# Editing a minibinder against a DUF3037 protein

The target is a DUF3037 domain-containing protein from Bacillaceae.

Target sequence: MESRKECWYSVVRYSANELAGEVINVGVLLHTIGDKVNTKFLLLEEHSPKIKAISKSQVDLNIYKSFKDSLEYYLSKSVDNILGEVGEVVIGTPLVDDFLEKLFDHYKDKKLSLTRPTFSLSSDPDTLFSRLFETYIGEKYLLSDHKQVSVKKYLKELFEERKLLNKKVAHDFTLTPIKDLDNIKINIDFGYKNGVWNYMQTIPNLSGPAKNTEWFAKTKFMFDNLDKDAKVHLMYRSSDFTDEKEFFNVINYFSGLDSTRIFKFDLDDKFKVSELCNVIERDAHDIDELLIS

Starting binder: PREFERDFQEVFRRVQRVEEMYENGDDLDDTAEEFFEFQEFFIQVIMKHPINKETIKDYLEVFERIRRLNFLLLFQ

This is the structural model for those sequences.
Amino acid sequence: MESRKECWYSVVRYSANELAGEVINVGVLLHTIGDKVNTKFLLLEEHSPKIKAISKSQVDLNIYKSFKDSLEYYLSKSVDNILGEVGEVVIGTPLVDDFLEKLFDHYKDKKLSLTRPTFSLSSDPDTLFSRLFETYIGEKYLLSDHKQVSVKKYLKELFEERKLLNKKVAHDFTLTPIKDLDNIKINIDFGYKNGVWNYMQTIPNLSGPAKNTEWFAKTKFMFDNLDKDAKVHLMYRSSDFTDEKEFFNVINYFSGLDSTRIFKFDLDDKFKVSELCNVIERDAHDIDELLIS
Amino acid sequence: PREFERDFQEVFRRVQRVEEMYENGDDLDDTAEEFFEFQEFFIQVIMKHPINKETIKDYLEVFERIRRLNFLLLFQ
Repeated sequence: MESRKECWYSVVRYSANELAGEVINVGVLLHTIGDKVNTKFLLLEEHSPKIKAISKSQVDLNIYKSFKDSLEYYLSKSVDNILGEVGEVVIGTPLVDDFLEKLFDHYKDKKLSLTRPTFSLSSDPDTLFSRLFETYIGEKYLLSDHKQVSVKKYLKELFEERKLLNKKVAHDFTLTPIKDLDNIKINIDFGYKNGVWNYMQTIPNLSGPAKNTEWFAKTKFMFDNLDKDAKVHLMYRSSDFTDEKEFFNVINYFSGLDSTRIFKFDLDDKFKVSELCNVIERDAHDIDELLIS
Repeated sequence: PREFERDFQEVFRRVQRVEEMYENGDDLDDTAEEFFEFQEFFIQVIMKHPINKETIKDYLEVFERIRRLNFLLLFQ
């Protein structure tokens, strides 16, 4: 009945000081082969006490963050099987049981490295993963906030709960704002129409310089080319940001481009969230009446 | 127009500098810091100039180089 799954696991290690030989455990990977292929991973964020203890400067923290983000990006894309499609380097495939062995070989001489994969047979890979993380890293080094879902996932679940998603609120659709350049598209996180389009673009918890730059440019492109009649709401949680200065500089920059159509929306204001859902439920058009491509 | 071309010449110069530091085998921490400073400069250029039909090609080229550098410096 309950089948056991073949699992391979690796511990992610980080070499903080090559000359001193200081290597610490920073994360766990678990690759499960079965009816569904699954790669589960968790790495300490740069603000973890463990990472801070080995870092001498902000540069050291940024370097760690950059390695962490690159590995997590690759792992996320490999789950979606996208890496081989878009000219990215393919280290291995999660569809084959040597996936972690290939990653181990690739990272062998890097500052961020993996242990050689260990086989395990498990009927409950999620419990195995939690035990591995406690054993090799320790849950005490996780910040309590790591359990918060992304702003985008939070909003999706909110709209699902209120029975608005895919009924009055469209999500994950694209626009082609430049005539004659059909291959250049803007991705819209959420949208509803009440006389004019109201787009709700979520602000991710940005963690790497390259991701911050890309998000900033995509957002600027959207505002430079989006229909002047459309309204855009920049959706964020103020509680997600410990260094508010740079974040608010960015948000204020965008809202200042056109204060009549670009708005800030703090999802930590529960009254405003409830009001938003009520306005959408009352006044928005049904998605079936709209053409979205 | 002339201001956009001037600013993007500097963007290309800076990204090329990061690429050269990587190719020359310079210290990875120094190269990463230069890459970070380049991206901060590029954000200022993005803030200053529109991204539209006439300019999008230049922006896209810089993004491909950023993605490549991010992979080379951090993944490889």

All structures and binding effects described here are computed predictions, and none has been measured.

## Phe71 to Tyr and Leu74 to Phe

What happens when two side chains on the binder's third helix grow? Phe71, which rests on the target's Val89, becomes Tyr, and Leu74, which touches the target's Ser66, becomes Phe.

The modelled interaction gets stronger, and this variant becomes the current lead. Tyr71 stays on Val89, while Phe74 spreads across the target's Ile63, Ser66 and Phe67. The binder's Leu28 also reaches the target's Phe67 and Lys111, and binder Asp29 forms a salt bridge with that lysine. The ring at position 74 probably covers this largely hydrophobic patch more fully than leucine does.

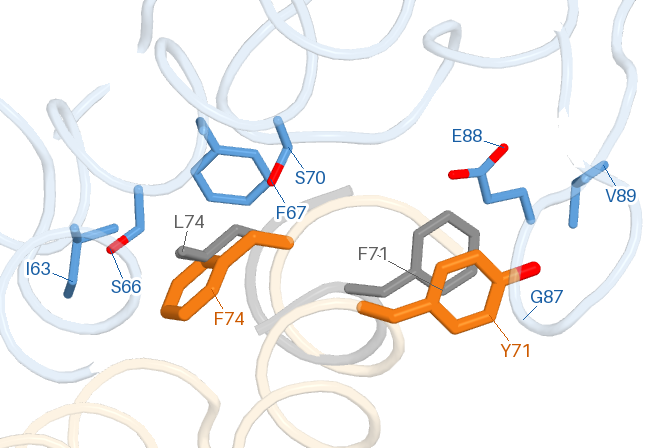
Leu74 to Phe and Phe71 to Tyr, with old side chains in gray, new ones in orange, and target residues including Ile63, Phe67 and Val89 in blue. In every panel, a dashed line is a polar contact in that particular model; the text follows the consensus of the predictions, so the two can differ.

## Tyr71 to Phe

Does the hydroxyl matter? This step returns the binder's Tyr71, lying against the target's Val89, to Phe.

Predicted binding is about the same, so the lead keeps Tyr71. Phe touches Val89 too, along with the target's Val86. Since either ring serves, the earlier gain appears to come from Phe74.

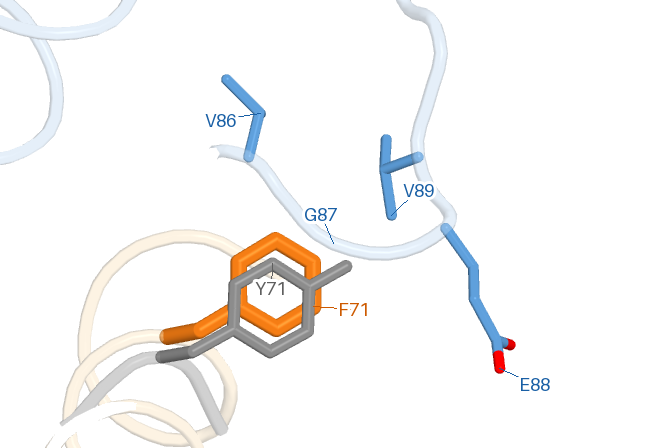
Tyr71 to Phe beside the target's Val86 and Val89.

## Ile43 to Thr and Phe74 to Met

How do a smaller side chain and a more flexible one fare together? On the binder's second helix, Ile43 touches the target's Thr213 and Phe216 and becomes Thr. Binder Phe74, over the target's Ile63, Ser66 and Phe67, becomes Met.

The pair is predicted to be very harmful and is dropped. Thr43 retains only Phe216, Met74 misses Ile63, and the binder's Leu28 loses its hold on the target. Both edits probably reduce hydrophobic burial, though this step cannot divide the cost between them.

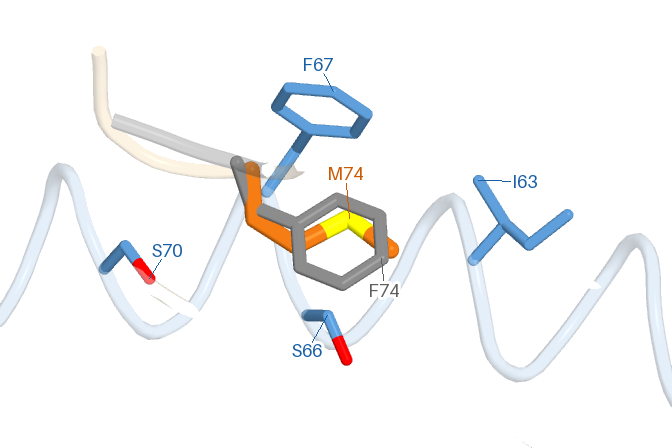
Phe74 to Met near the target's Ile63, Ser66 and Phe67.

## Pro50 to Val

What does a change in the loop between the binder's second and third helices do? Pro50, which only grazes the target's Lys220 and Asp224, becomes Val.

Expected affinity hardly moves, and Pro50 stays. Valine settles against Asp224, but a nonpolar group presumably has little to gain beside a charged one.

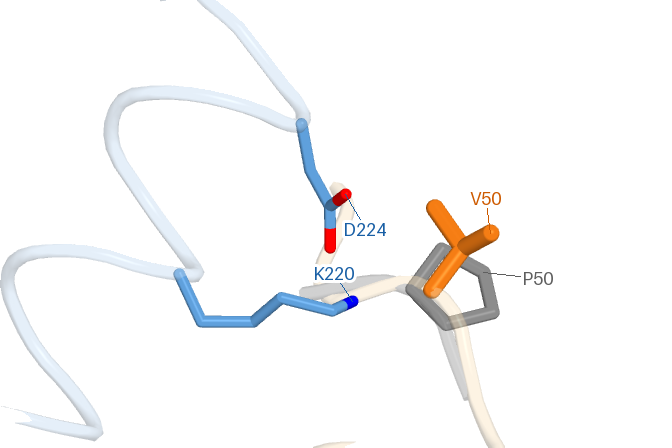
Pro50 to Val with the target's Lys220 and Asp224.

## Phe75 to Met

Is a ring needed at the end of the third helix? The binder's Phe75, changed here to Met, lies among the target's Ser70, Tyr74, Ile91 and Tyr107 and makes a backbone hydrogen bond to its His106.

The edit is predicted to be harmless but no help, so it is not kept. Met75 preserves that bond and the contacts with Ser70 and Tyr74, trading the others for the target's Val89. Binder Arg68 also gains a salt bridge to target Glu88. The gains and losses may simply balance.

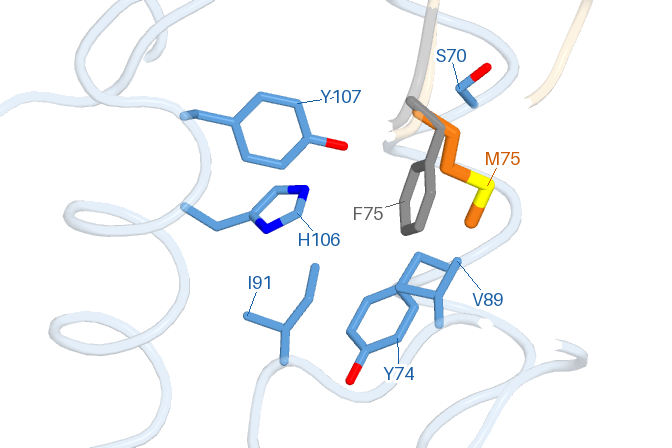
Phe75 to Met among the target's Ser70, Tyr74, Val89, Ile91, His106 and Tyr107.

## Asp29 to Ile

Which suits binder position 29, a charge or a hydrocarbon? Asp29 touches the target's Ile63 and pairs with its Lys111, but also sits near the like-charged target Asp60. It becomes Ile.

By the model, the variant is about as likely to bind as the current lead, which stays in place. Ile29 still touches Ile63. Losing the charge removes both an attraction and a repulsion, which may roughly cancel.

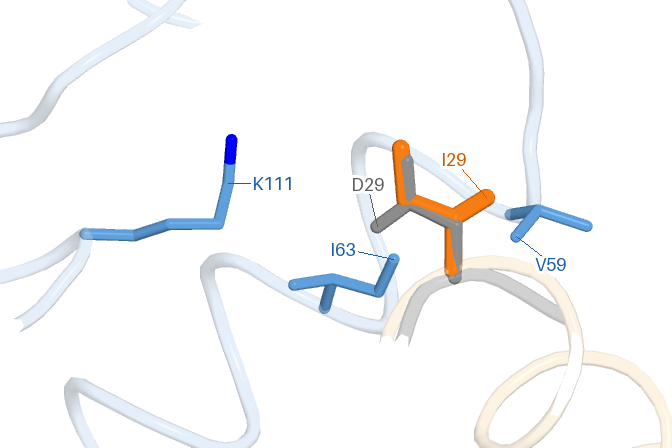
Asp29 to Ile near the target's Val59, Ile63 and Lys111.

## Ile43 to His and Phe63 to Ala

What if two neighbors of the target's Thr213 change at once? Binder Ile43, which also touches target Phe216, becomes His. Binder Phe63, which also touches target Ala217, becomes Ala.

This step is expected to reduce affinity, and neither edit is kept. His43 stays on Phe216 and hydrogen bonds to Thr213, while Ala63 touches only the target's Glu214. The backbone bond from binder Ile46 to target Lys220 disappears. Lost nonpolar bulk may outweigh the new hydrogen bond, but either edit could be responsible.

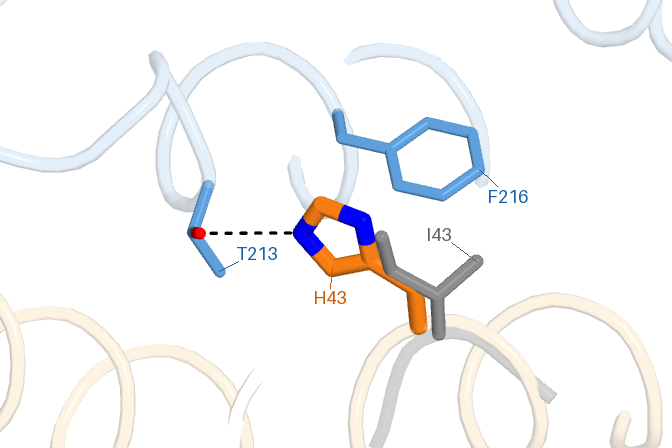
Ile43 to His against the target's Thr213 and Phe216.

## Phe74 to Asn

Can a polar group make use of the target's Ser66? The binder's Phe74, which covers that serine and the target's Ile63 and Phe67, becomes Asn.

The modelled interaction weakens, so Phe74 remains. Asn74 does hydrogen bond to Ser66, but it leaves Ile63 and Phe67, and binder Leu28 comes away from the target too. Covering the hydrophobic residues seems to be worth more than bonding to the serine.

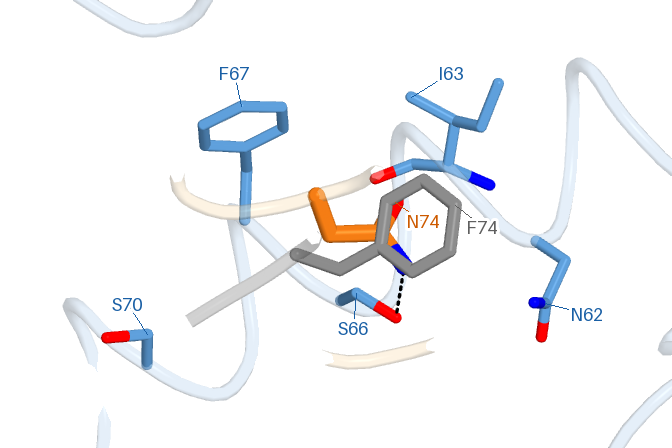
Phe74 to Asn facing the target's Ile63, Ser66 and Phe67.

## Ile46 to Val and Phe74 to Asp

What comes of trimming one side chain and charging another? Binder Ile46, against the target's Phe216, Ala217 and Lys220, becomes Val. Binder Phe74, on the patch around target Phe67, becomes Asp.

By the model, this design is less likely to bind, and it is set aside. Val46 keeps the isoleucine's contacts, including its backbone bond to Lys220. Asp74 hydrogen bonds to the target's Ser66 and touches its Ser70, but gives up Ile63 and Phe67. That points toward position 74, although the edits are not tested separately.

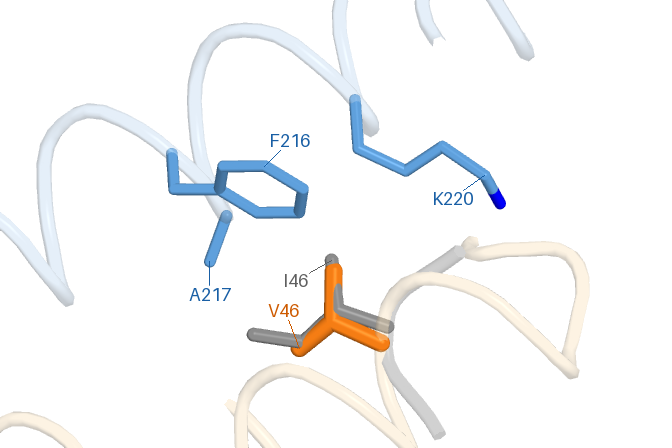
Ile46 to Val with the target's Phe216, Ala217 and Lys220.

## Asn70 to Gln

Does a longer amide change anything? The binder's Asn70, in contact with the target's Ala210, becomes Gln.

The edit is predicted to be neutral, and the lead keeps Asn70. Gln70 touches the same alanine, and its extra reach apparently finds no new partner.

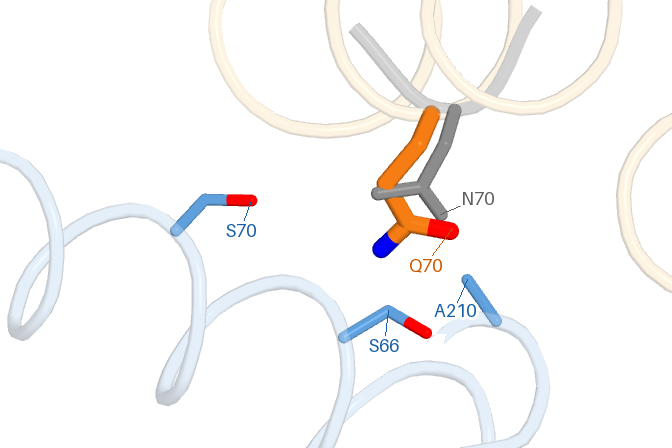
Asn70 to Gln near the target's Ser66, Ser70 and Ala210.

## Gln39 to Leu

How does trading hydrogen bonds for nonpolar surface work out? The binder's Gln39, on the second helix, touches the target's Pro209 and hydrogen bonds to its Thr213 and the backbone of its Ala210. It becomes Leu.

The swap is expected to enhance affinity and joins the current lead. Leu39 nestles against all three residues, and binder Phe35 now reaches Ala210 as well. An amide must shed water to bond at an interface, so glutamine's bonds may bring little net benefit where leucine can bury a mostly nonpolar surface.

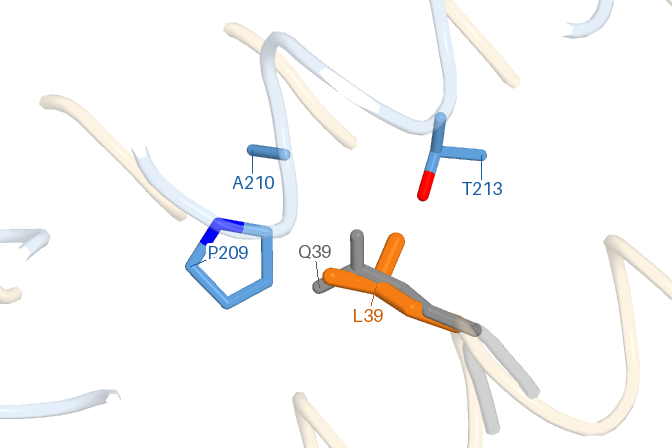
Gln39 to Leu against the target's Pro209, Ala210 and Thr213.

## Phe74 to Met

What does methionine do at binder position 74 as the only edit? It replaces the ring that spans the target's Ile63, Ser66 and Phe67.

The edit is predicted to be harmful and is dropped. Met74 makes no lasting contact with the target, and binder Leu28 again loses its partners. Hydrophobic character alone seems insufficient here, and the ring's broad, rigid shape probably matters. The loss is smaller than when Ile43 to Thr came along, hinting that threonine carried its own cost, although the lead has changed since.

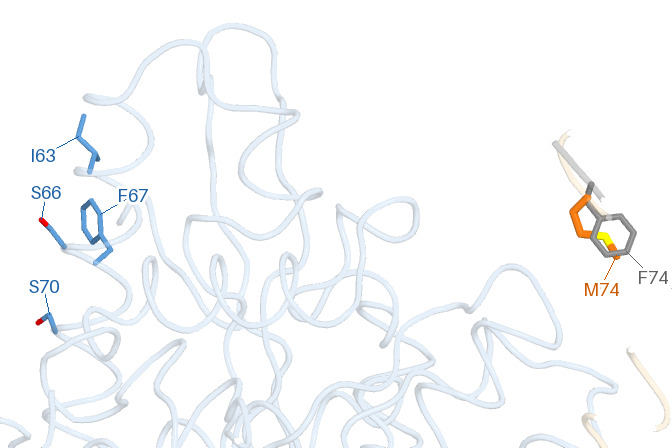
Phe74 to Met beside the target's Ile63, Ser66, Phe67 and Ser70.

## Phe36 to Asp and Phe74 to Val

Can smaller residues stand in for two binder rings? Phe36, which in the current lead touches the target's Val59, Asn62, Ile63 and Pro209, becomes Asp. Phe74, on the target's Ile63, Ser66 and Phe67, becomes Val.

The modelled interaction gets weaker, and both rings stay. Asp36 merely brushes Pro209, and Val74 has no stable partner. Both are probably too short to fill the space, though their separate effects are unknown.

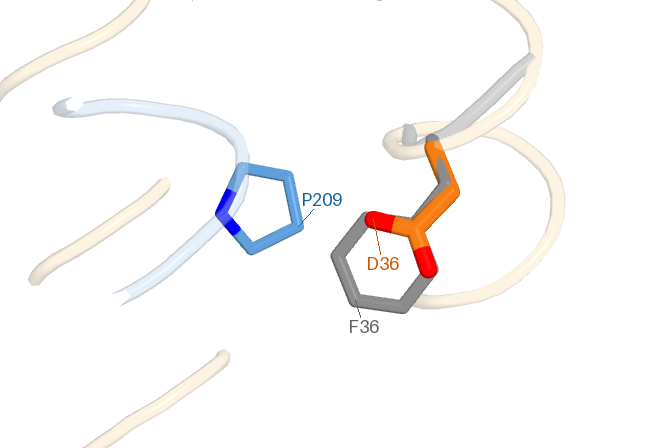
Phe36 to Asp near the target's Pro209, with the old binder laid onto the new pose.

## Phe63 to Leu

Must binder position 63 be aromatic? Phe63, on the third helix, meets the target's Thr213, Glu214 and Ala217 and becomes Leu.

Predicted affinity is essentially unchanged, so the lead keeps Phe63. Leu63 loses Thr213 but holds the other two, suggesting that a sizeable aliphatic side chain is enough.

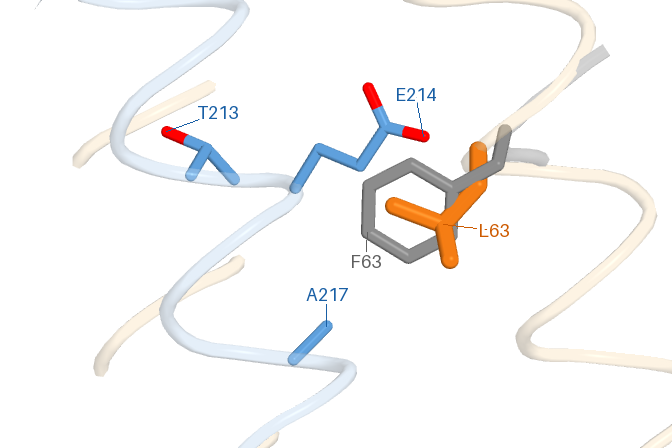
Phe63 to Leu with the target's Thr213, Glu214 and Ala217.

## Glu33 to Gln and Phe36 to Tyr

What do two conservative edits on the binder's second helix bring? Glu33, touching the target's Val59, becomes Gln. Phe36, among the target's Val59, Asn62, Ile63 and Pro209, becomes Tyr.

The model finds binding about as likely as before, and neither edit is carried forward. Gln33 stays on Val59. Tyr36 leaves that valine but keeps its other neighbors, adding hydrogen bonds to the target's Ser66 and the backbone of Asn62 and Ile63. These may only repay the cost of taking the hydroxyl out of water.

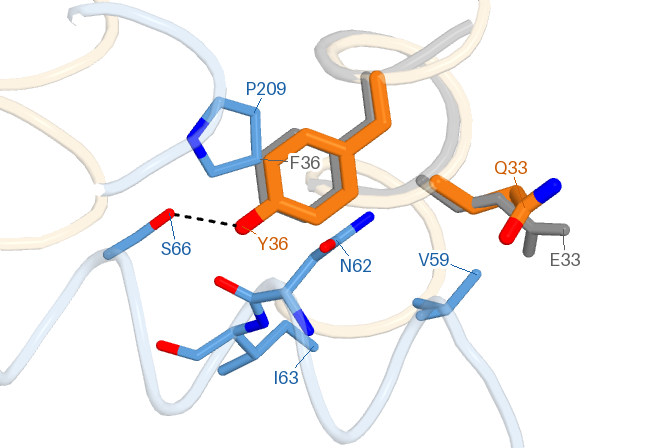
Phe36 to Tyr and Glu33 to Gln near the target's Val59, Asn62, Ile63, Ser66 and Pro209.

## Phe35 to Gly and Phe36 to Ile

How does the second helix respond to replacing adjacent rings? Binder Phe35, on the target's Ala210, becomes Gly. Binder Phe36, reaching from the target's Val59, Asn62 and Ile63 to its Pro209, becomes Ile.

Together they are expected to reduce affinity, and the lead is unchanged. Gly35 no longer holds the target, and Ile36 keeps only Val59 and Asn62. Lost packing is a likely cause, and glycine may also loosen the helix, but neither edit can be singled out.

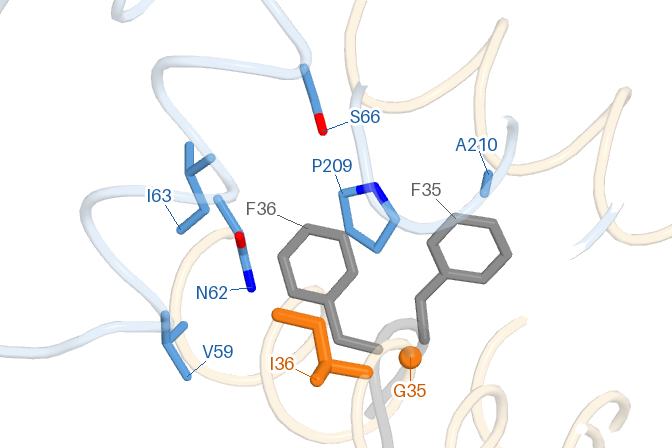
Phe36 to Ile and Phe35 to Gly beside the target's Val59, Asn62, Ile63, Pro209 and Ala210.

## Leu39 to Glu and Asn70 to Trp

What do a charge and a large ring do around the target's Ala210? Binder Leu39, against that alanine and the target's Pro209 and Thr213, becomes Glu. Binder Asn70, also on Ala210, becomes Trp.

By the model, this variant is far less likely to bind, and it is discarded. Glu39 has only a hydrogen bond to Thr213, while Trp70 lies on the target's Asp69 and Ser70. Both leave Ala210, as does binder Phe35. A charge on a nonpolar patch is plausibly costly, though the bulky tryptophan may contribute too.

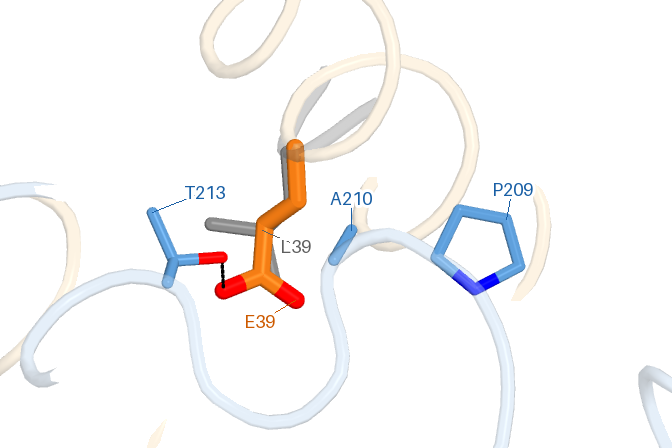
Leu39 to Glu facing the target's Pro209, Ala210 and Thr213.

## The design with Gln39 to Leu, Phe71 to Tyr and Leu74 to Phe

The best design of the series carries these three edits, and its modelled interaction is much stronger than the starting binder's, with a confidently predicted interface.

Final binder: PREFERDFQEVFRRVQRVEEMYENGDDLDDTAEEFFEFLEFFIQVIMKHPINKETIKDYLEVFERIRRLNYLLFFQ

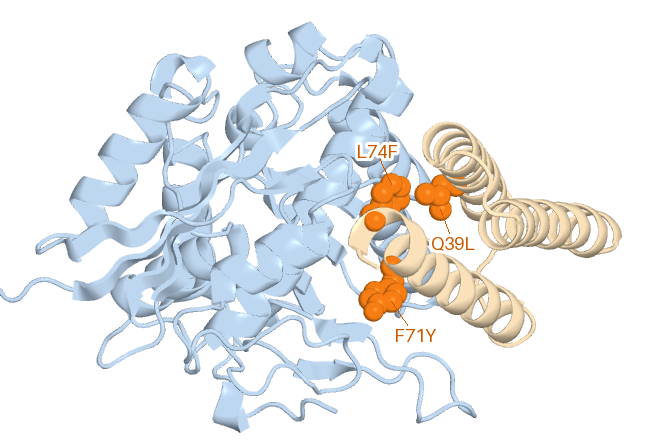
The final complex, with the target in pale blue, the binder in pale orange and the side chains that differ from the start as orange spheres.

## What this target wants from a binder

The predictions favor hydrophobic cover on two target patches. Over Ile63, Ser66 and Phe67, binder position 74 does best with Phe, ahead of Leu, Met and Asn. Over Pro209, Ala210 and Thr213, binder position 39 does better with Leu than with hydrogen-bonding Gln.

Paired edits suggest, less firmly, keeping an aromatic ring at binder position 36 and nonpolar bulk at 35 and 43. Other binder positions are more forgiving: 63 accepts Phe or Leu, 71 Phe or Tyr, and 75 Phe or Met. The single edits at 29, 50 and 70 make little predicted difference.

The predictions argue against shrinking the main hydrophobic side chains or replacing them with polar or acidic ones, even when doing so offers a hydrogen bond to the target's Ser66 or Thr213.